The target is a histidine kinase from Halobacteria.

Target sequence: MDGTLPNKEVLRRVARKLGEISLVSLANSFPSNKPATVEVVFDETAYPEQISRVYVDIELQLNGNFYIHYVEEWGSERKECRWDRHENPHNARDHYHPFPAATTDDAEDRRYPGDFFDVLGEVIADIQARWGDTFEIAD

Starting nanobody, numbered sequentially along the chain: QVQLVESGGGLVQAGDSLRLSCAASGRTSSVFLMGWFRQAPGKERERVASINLITDTTDYADSVKGRFTISRDNAKRTLYLQMNTLKPEDTAVYYCAARMPLRPYYWGQGTQVTVSS

Co-folded model of the target and the binder:
């Protein structure tokens, strides 16, 4: 039970670090006094008008479990993916629910770094690959 | 939108160095990727170097690794390409490019680099 509590100290550092990125319009921990999540919202002027909002929700627990959820809001339609570390009946503890529907049936086993900021580095690279093809490198 | 203006091109001899500059204006805070491309007569435009503005990681075409260096000055909103040990094969129009999430590239007008033997 205690291991499932939010890692508040790391979540505060995540919000501060991600808020320094120029494309990020908002990086807030929620609730601010006892953070359970970090929401990162990207600058609405960066992407095409058909997309009303692009954001990432981040959870990290004391036991090292994390849930990272990338969302694009295309009017009433959502396109999404998730990077997860938790025990589950279908996949390895480290797994990924692929863009655009993030379904359990399409989940892929993954192997994430132990350090959470290294995990965020990989997540940011995946998001940027979605944004364009310039940095997509085989291997 | 973003506007890009290149400068620093010219005629040089093999072995010389040049530094290209790209001044960016407009909504530059929304750009996550910048780079240099080049196009020689009769050839397709090719990526020369790029820099990820979120991670500060760089990538180079094999033909320029060790000779060219991409860098930036965020305060001046300027991207640079330092080109050392220039070869006649580097002769091309060089273009600055920028990318916002989920959008096509923004391009400059280009600057000519000519390397004589």
């Amino acid at each position: 039970m205690d291991g499932t509590l939010p890692n508040k100290e790391v979540l505060r550092r995540v919000a501060r670090k991600l808020g320094e990125i120029s494309l990020v319009s908002l990086a807030n921990s929620f609730p601010s006094n006892k953070p359970a999540t970090v929401e990162v919202v990207f600058d609405e002027t960066a992407y095409p008008e058909q997309i009303s909002r692009v954001y990432v929700d981040i959870e990290l627990q004391l036991n090292g479990n994390f849930y990272i959820h990338y969302v694009e809001e295309w009017g009433s339609e959502r396109k999404e993916c998730r990077w997860d570390r938790h025990e589950n009946p279908h996949n390895a503890r480290d797994h990924y629910h692929p863009f655009p529907a993030a379904t359990t049936d399409d989940a892929e086993d993954r192997r994430y770094p132990g350090d959470f900021f290294d995990v965020l580095g990989e997540v940011i690279a995946d998001i940027q690959a979605r944004w364009g093809d310039t940095f997509e490198i085989a291997d | 939108q973003v506007q890009l203006v290149e400068s620093g091109g010219g005629l040089v001899q093999a072995g010389d160095s040049l530094r290209l500059s790209c001044a960016a204006s407009g909504r530059t805070s929304s750009v996550f990727l910048m780079g240099w491309f080049r196009q020689a007569p009769g050839k397709e435009r090719e990526r020369v170097a790029s820099i990820n503005l979120i991670t500060d990681t760089t990538d180079y075409a094999d033909s320029v690794k060790g000779r060219f260096t991409i860098s930036r000055d965020n305060a001046k909103r300027t991207l640079y390409l330092q080109m050392n040990t220039l070869k006649p094969e580097d002769t091309a129009v060089y273009y600055c490019a920028a990318r916002m999430p989920l959008r096509p590239y923004y391009w400059g007008q280009g600057t000519q680099v000519t390397v004589s033997s």

None of these binders has been made or assayed, so every structure and every effect on binding is a prediction.

The first design, L102P in CDR3, is predicted to diminish binding. The binder's Leu102 rests against the target's Pro48, Arg130 and Trp131 and forms a backbone-to-backbone hydrogen bond with Trp131. With proline, the complex cannot be modelled reliably. The ring shortens the side chain and constrains the backbone, either of which could disturb this fit. The starting nanobody remains the baseline.

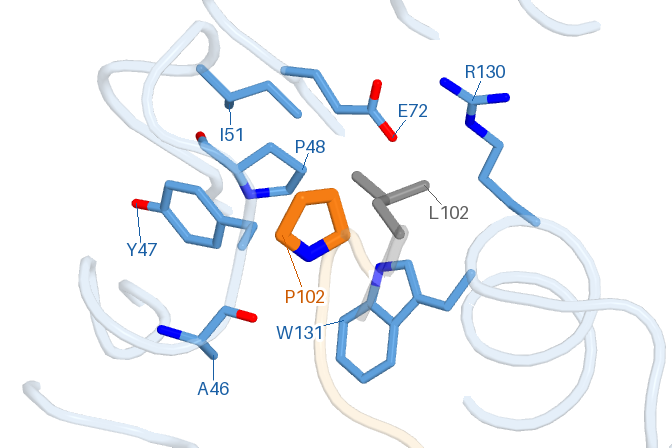
L102P laid onto the baseline pose near Pro48, Arg130 and Trp131, with the old side chain gray, the new one orange and target residues blue. These views use one predicted model apiece and draw its polar contacts as dashes; only those that persist from model to model count as bonds in the text.

With L102V, predicted affinity also falls, and the binder's position is again uncertain. Valine keeps the hydrophobic character but is shorter and branches next to the backbone, which suggests that leucine's reach toward the target's Pro48 and Trp131 matters. Leu102 stays.

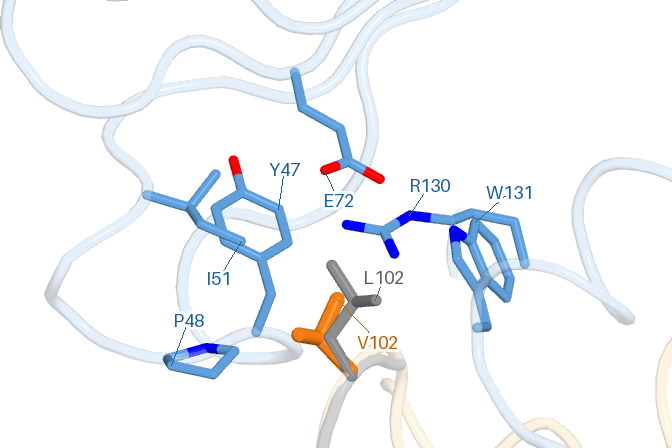
L102V overlaid on the baseline pose beside the target's Pro48, Arg130 and Trp131.

M100F, also in CDR3, is expected to enhance affinity. Met100 lies against the target's Ala46, which phenylalanine only grazes, so direct packing does not explain the gain. Elsewhere, the binder's Arg27 gains a hydrogen bond to the backbone of target Thr45 and Leu102 reaches target Tyr47, while the binder's Leu33 and Ser50 lose touch with target Phe135. The stiffer side chain may help by settling the loop. This design becomes the baseline.

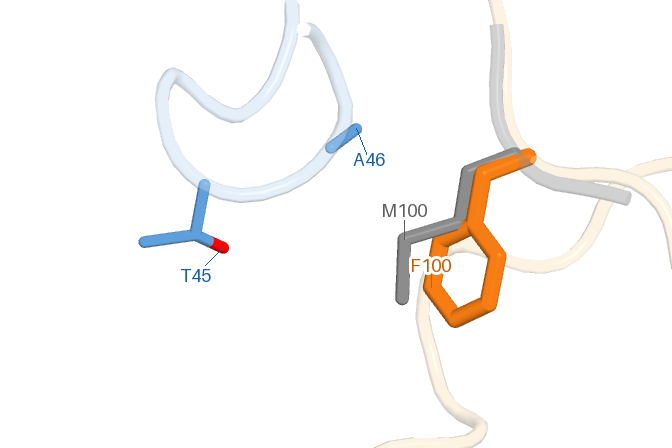
M100F beside the target's Thr45 and Ala46.

In CDR1, S30L brings a large predicted loss. Ser30 hydrogen-bonds to the target's Asp43 and touches Ala46. Leucine cannot make that bond, but with no dependable model of the mutant complex, the cause of the loss is unclear. The baseline is unchanged.

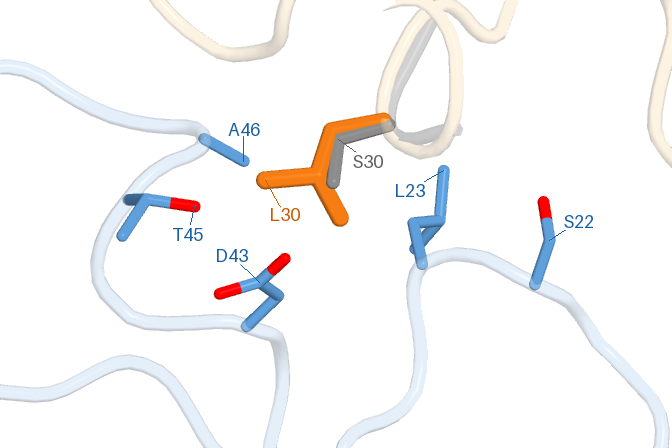
S30L placed on the baseline pose near the target's Leu23, Asp43, Thr45 and Ala46.

L33Y is predicted to impair binding severely and is dropped. Leu33, in CDR1, has no persistent target contact in this baseline, and the tyrosine design finds no well-defined pose. The contacts offer no explanation, although a larger ring might crowd the binder's own loops.

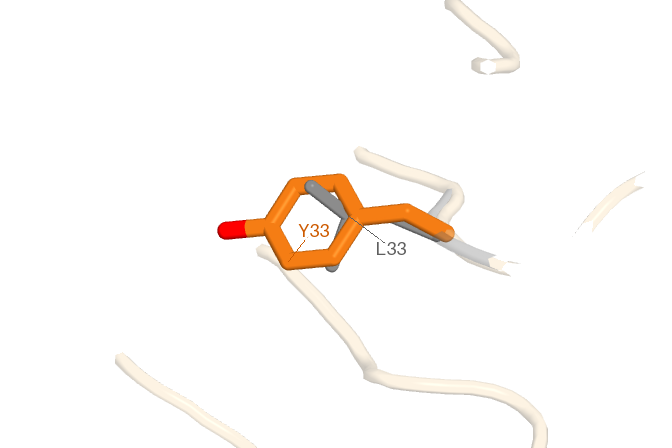
L33Y superimposed on the baseline pose, with no target residue close enough to be drawn.

Predicted affinity falls sharply with S29D, so CDR1 keeps Ser29. Both residues hydrogen-bond through the backbone to the target's Ser22, and the one contact lost is farther away, between the binder's Leu102 and target Tyr47. That seems little for so large an effect. An added negative charge may be unwelcome on this acidic target.

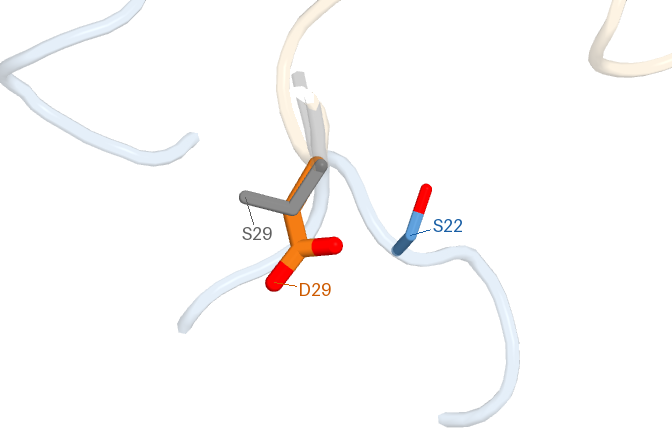
S29D next to the target's Ser22.

P101A is expected to reduce affinity greatly. The binder's Pro101 nestles against Ala46 and Trp131, both in helices of the target, whereas the alanine design cannot be placed with any certainty. Proline probably supplies both a nonpolar surface for the tryptophan and a fixed bend in CDR3. It is retained.

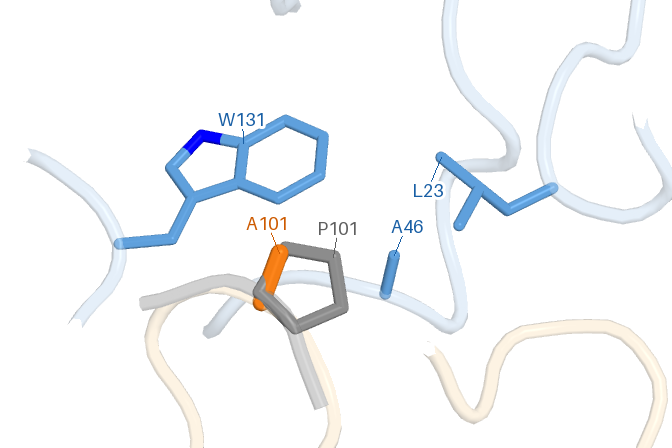
P101A among the target's Leu23, Ala46 and Trp131.

P104T likewise gives a large predicted loss and is set aside. The binder's Pro104 only brushes the target's Ile137, yet threonine leaves the binding mode unresolved. With so little direct contact at stake, this proline's likely role is to hold CDR3 in shape.

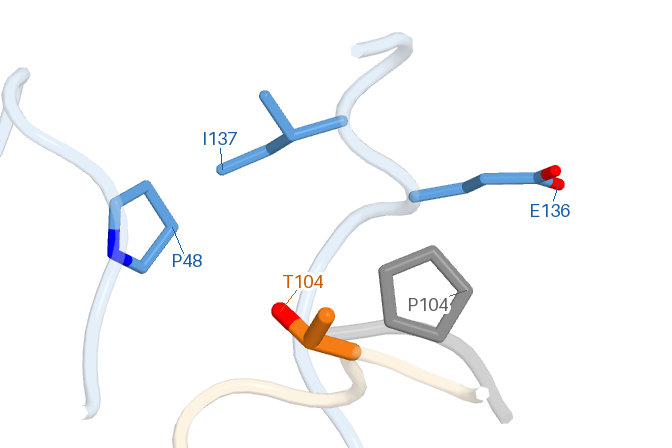
P104T laid over the baseline pose near the target's Pro48, Glu136 and Ile137.

Y105A, further along CDR3, is predicted to boost binding. Tyr105 makes no lasting contact with the target, but alanine meets Phe135 in the target's C-terminal loop. The binder's Leu33, Phe37 and Ala97 close around the same ring, while Arg27 gives up its hydrogen bond to target Thr45. Removing the bulky tyrosine apparently opens a hydrophobic pocket that Phe135 can fill. The mutation joins M100F in the baseline.

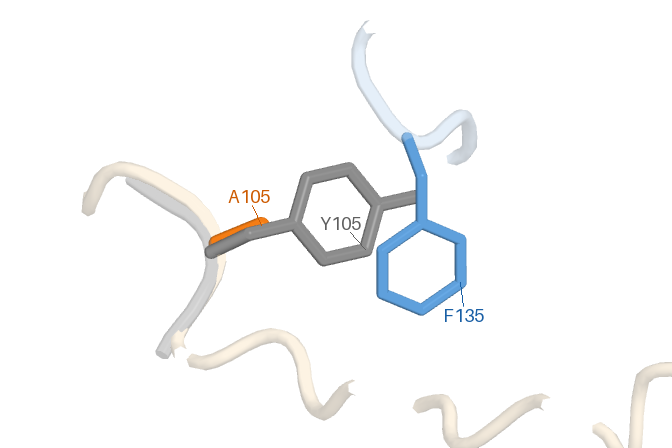
Y105A with the target's Phe135.

Predicted affinity rises with N52S in CDR2. Asparagine and serine both hydrogen-bond to the target's helical Gln128, so the contacts alone do not account for the difference. The smaller serine may make the bond with less crowding or better geometry. Ser52 is carried forward.

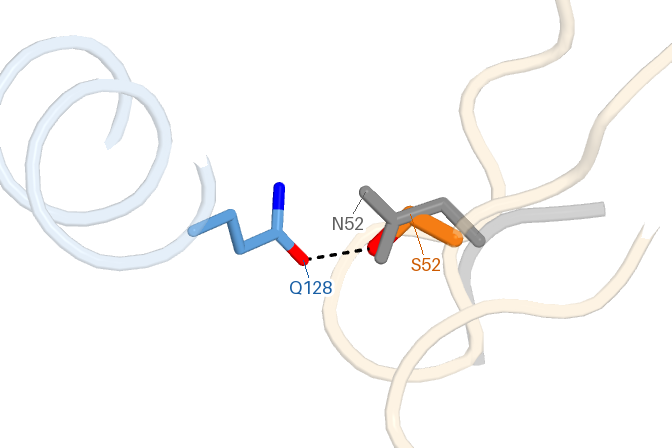
N52S facing the target's Gln128.

F100W is predicted to diminish binding. Tryptophan, like the phenylalanine it replaces, only skims the target's Ala46 and Trp131, and the binder's framework Trp107 loses its contact with target Ile137. The larger ring adds no packing and may nudge CDR3 out of its preferred position. The baseline keeps Phe100.

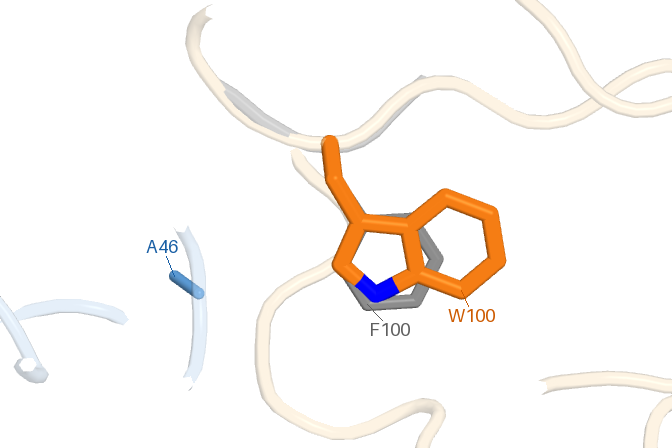
F100W alongside the target's Ala46.

R99K, in CDR3, leaves predicted affinity about the same. Arg99 lies against the target's Gly132 and hydrogen-bonds to the backbone of Gly132 and Thr134. Lysine bonds to the backbone of target Trp131 instead and touches Gly132 and Phe135. Either long, positively charged side chain seems able to serve the backbone carbonyls where this helix ends. With no advantage to lysine, Arg99 stays.

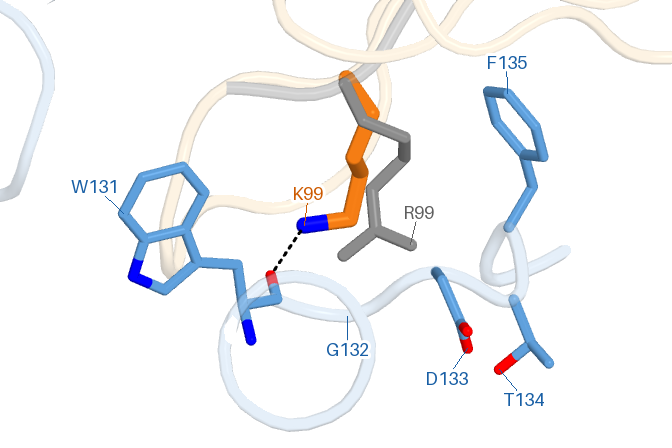
R99K beside the target's segment from Trp131 to Phe135.

L102T is expected to reduce affinity steeply and is not kept. In this baseline, Leu102 fits among the target's Pro48, Ile51, Arg130 and Trp131 and retains its backbone bond to Trp131. The threonine design yields no trustworthy pose. Short and polar, threonine is presumably a poor filler for a largely nonpolar recess, in line with the predicted losses for proline and valine.

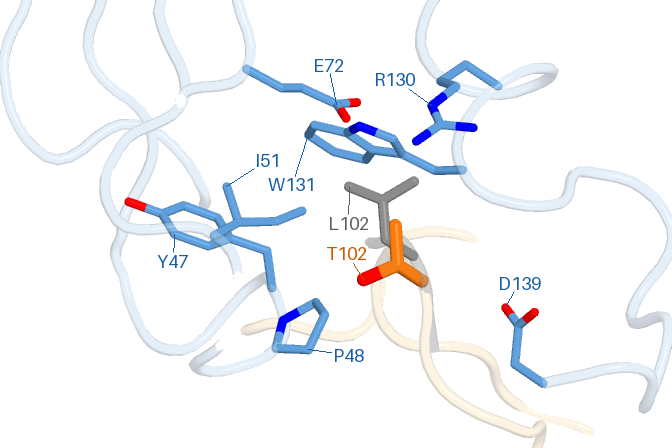
L102T near the target's Pro48, Ile51, Arg130 and Trp131.

S30L, made now on a baseline that includes Y105A and N52S, is predicted to improve binding. Leucine trades serine's hydrogen bond to the target's Asp43 for broader packing against Leu23, Asp43, Thr45 and Ala46. The binder's Pro101 also gains contact with target Leu23, and Leu102 with target Tyr47. The same mutation gave a large predicted loss earlier, so its effect appears to depend on context. Perhaps the intervening mutations steady the pose enough for leucine to use this patch, though neither can be singled out. Leu30 enters the baseline.

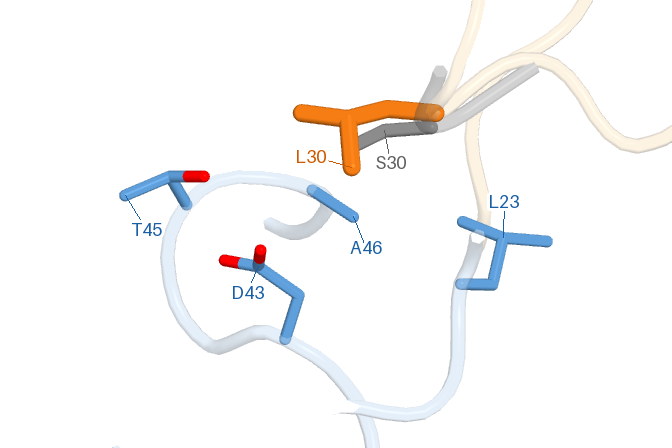
S30L against the target's Leu23, Asp43, Thr45 and Ala46.

L30A produces a predicted loss. Of the target residues that leucine covers, alanine reaches only Ala46. The binder's Arg27 and Leu102 pick up target Thr45 and Pro48 respectively, but Leu102 leaves Tyr47 and framework Arg45 leaves target Ile137. In this setting, the longer nonpolar side chain seems to be what helps at position 30, and leucine is kept.

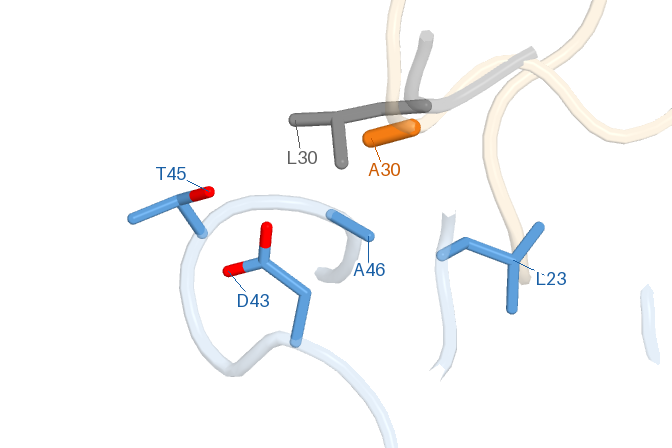
L30A near the target's Leu23, Asp43, Thr45 and Ala46.

R99D is predicted to impair binding heavily. Arginine hydrogen-bonds to the backbone of the target's Gly132 and Thr134 and leans on Gly132 and Phe135, while the aspartate design has no credible pose. A short carboxylate cannot donate hydrogen bonds to carbonyls and may be repelled by nearby acidic residues of the target. Given that lysine is tolerated, length and positive charge both look useful here. The baseline retains Arg99.

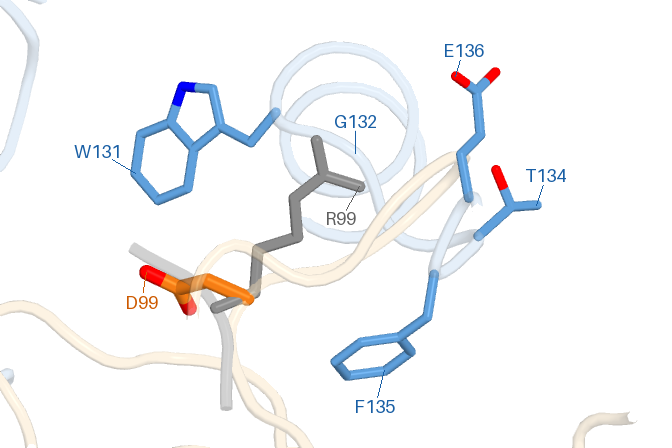
R99D set on the baseline pose near the target's Trp131, Gly132, Thr134, Phe135 and Glu136.

G35N, at the end of CDR1, makes little difference to predicted binding. Gly35 has marginal contact with the target's Phe135, and asparagine has no stable contact at all. The binder's Leu33 and Phe37 lose Phe135, and its Arg45 loses target Ile137. The contacts do not show why these losses cost so little. The mutation is not adopted.

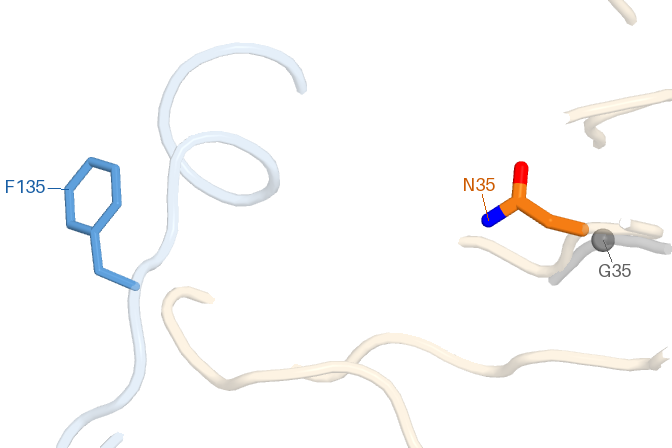
G35N near the target's Phe135.

With F32L in CDR1, predicted affinity falls a long way. Both side chains touch the target's Gln128 and Trp131. Elsewhere, the binder's Thr55 loses target Ile124 and its Leu102 gains target Pro48. Since the direct partners are unchanged, the likely difference is the quality of the fit, with a broad aromatic face suiting Trp131 better than a branched aliphatic group. Phe32 stays.

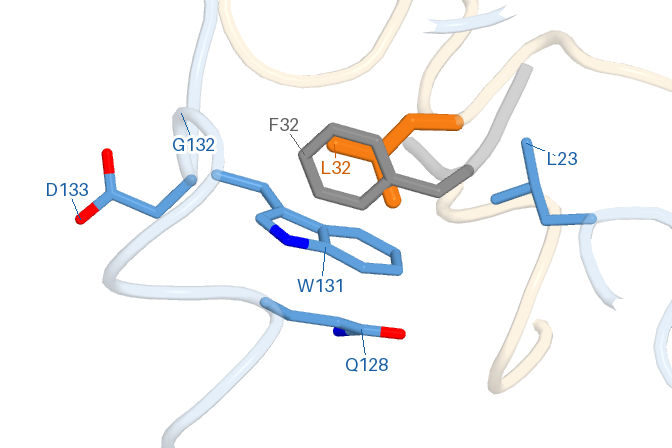
F32L beside the target's Leu23, Gln128 and Trp131.

The best design combines S30L, N52S, M100F and Y105A. It is predicted to bind far better than the starting nanobody, and its interface is modelled with confidence.

Final sequence: QVQLVESGGGLVQAGDSLRLSCAASGRTSLVFLMGWFRQAPGKERERVASISLITDTTDYADSVKGRFTISRDNAKRTLYLQMNTLKPEDTAVYYCAARFPLRPAYWGQGTQVTVSS

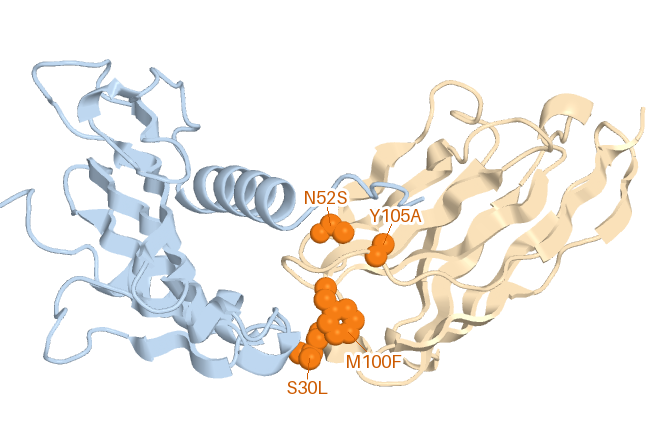
The final complex, with the target pale blue, the binder pale orange and the side chains that differ from the start shown as orange spheres.

The predictions favor a binder that surrounds the target's Trp131 with well-fitted nonpolar side chains: an aromatic ring at binder position 32, proline at 101, and leucine at 102, which also pairs with the backbone of Trp131. The target's Phe135 is best received by a pocket formed from the binder's Leu33, Phe37, Ala97 and Trp107, with a small residue at 105 to leave room. Once the other favorable mutations are present, leucine is preferred at 30 to cover the patch around target Leu23 and Ala46. Phenylalanine at 100 and proline at 104 are favored too, probably for shaping CDR3.

For polar contacts, the predictions favor serine at 52 facing the target's Gln128 and a long cationic residue at 99 to bond to the target's backbone. Arg103, never varied here, bonds to the backbone of target Ala46 and Tyr47. The predictions argue against aspartate at 29 or 99, shorter side chains at 102, leucine at 32, the loss of either CDR3 proline, and extra bulk such as tyrosine at 33 or 105 or tryptophan at 100.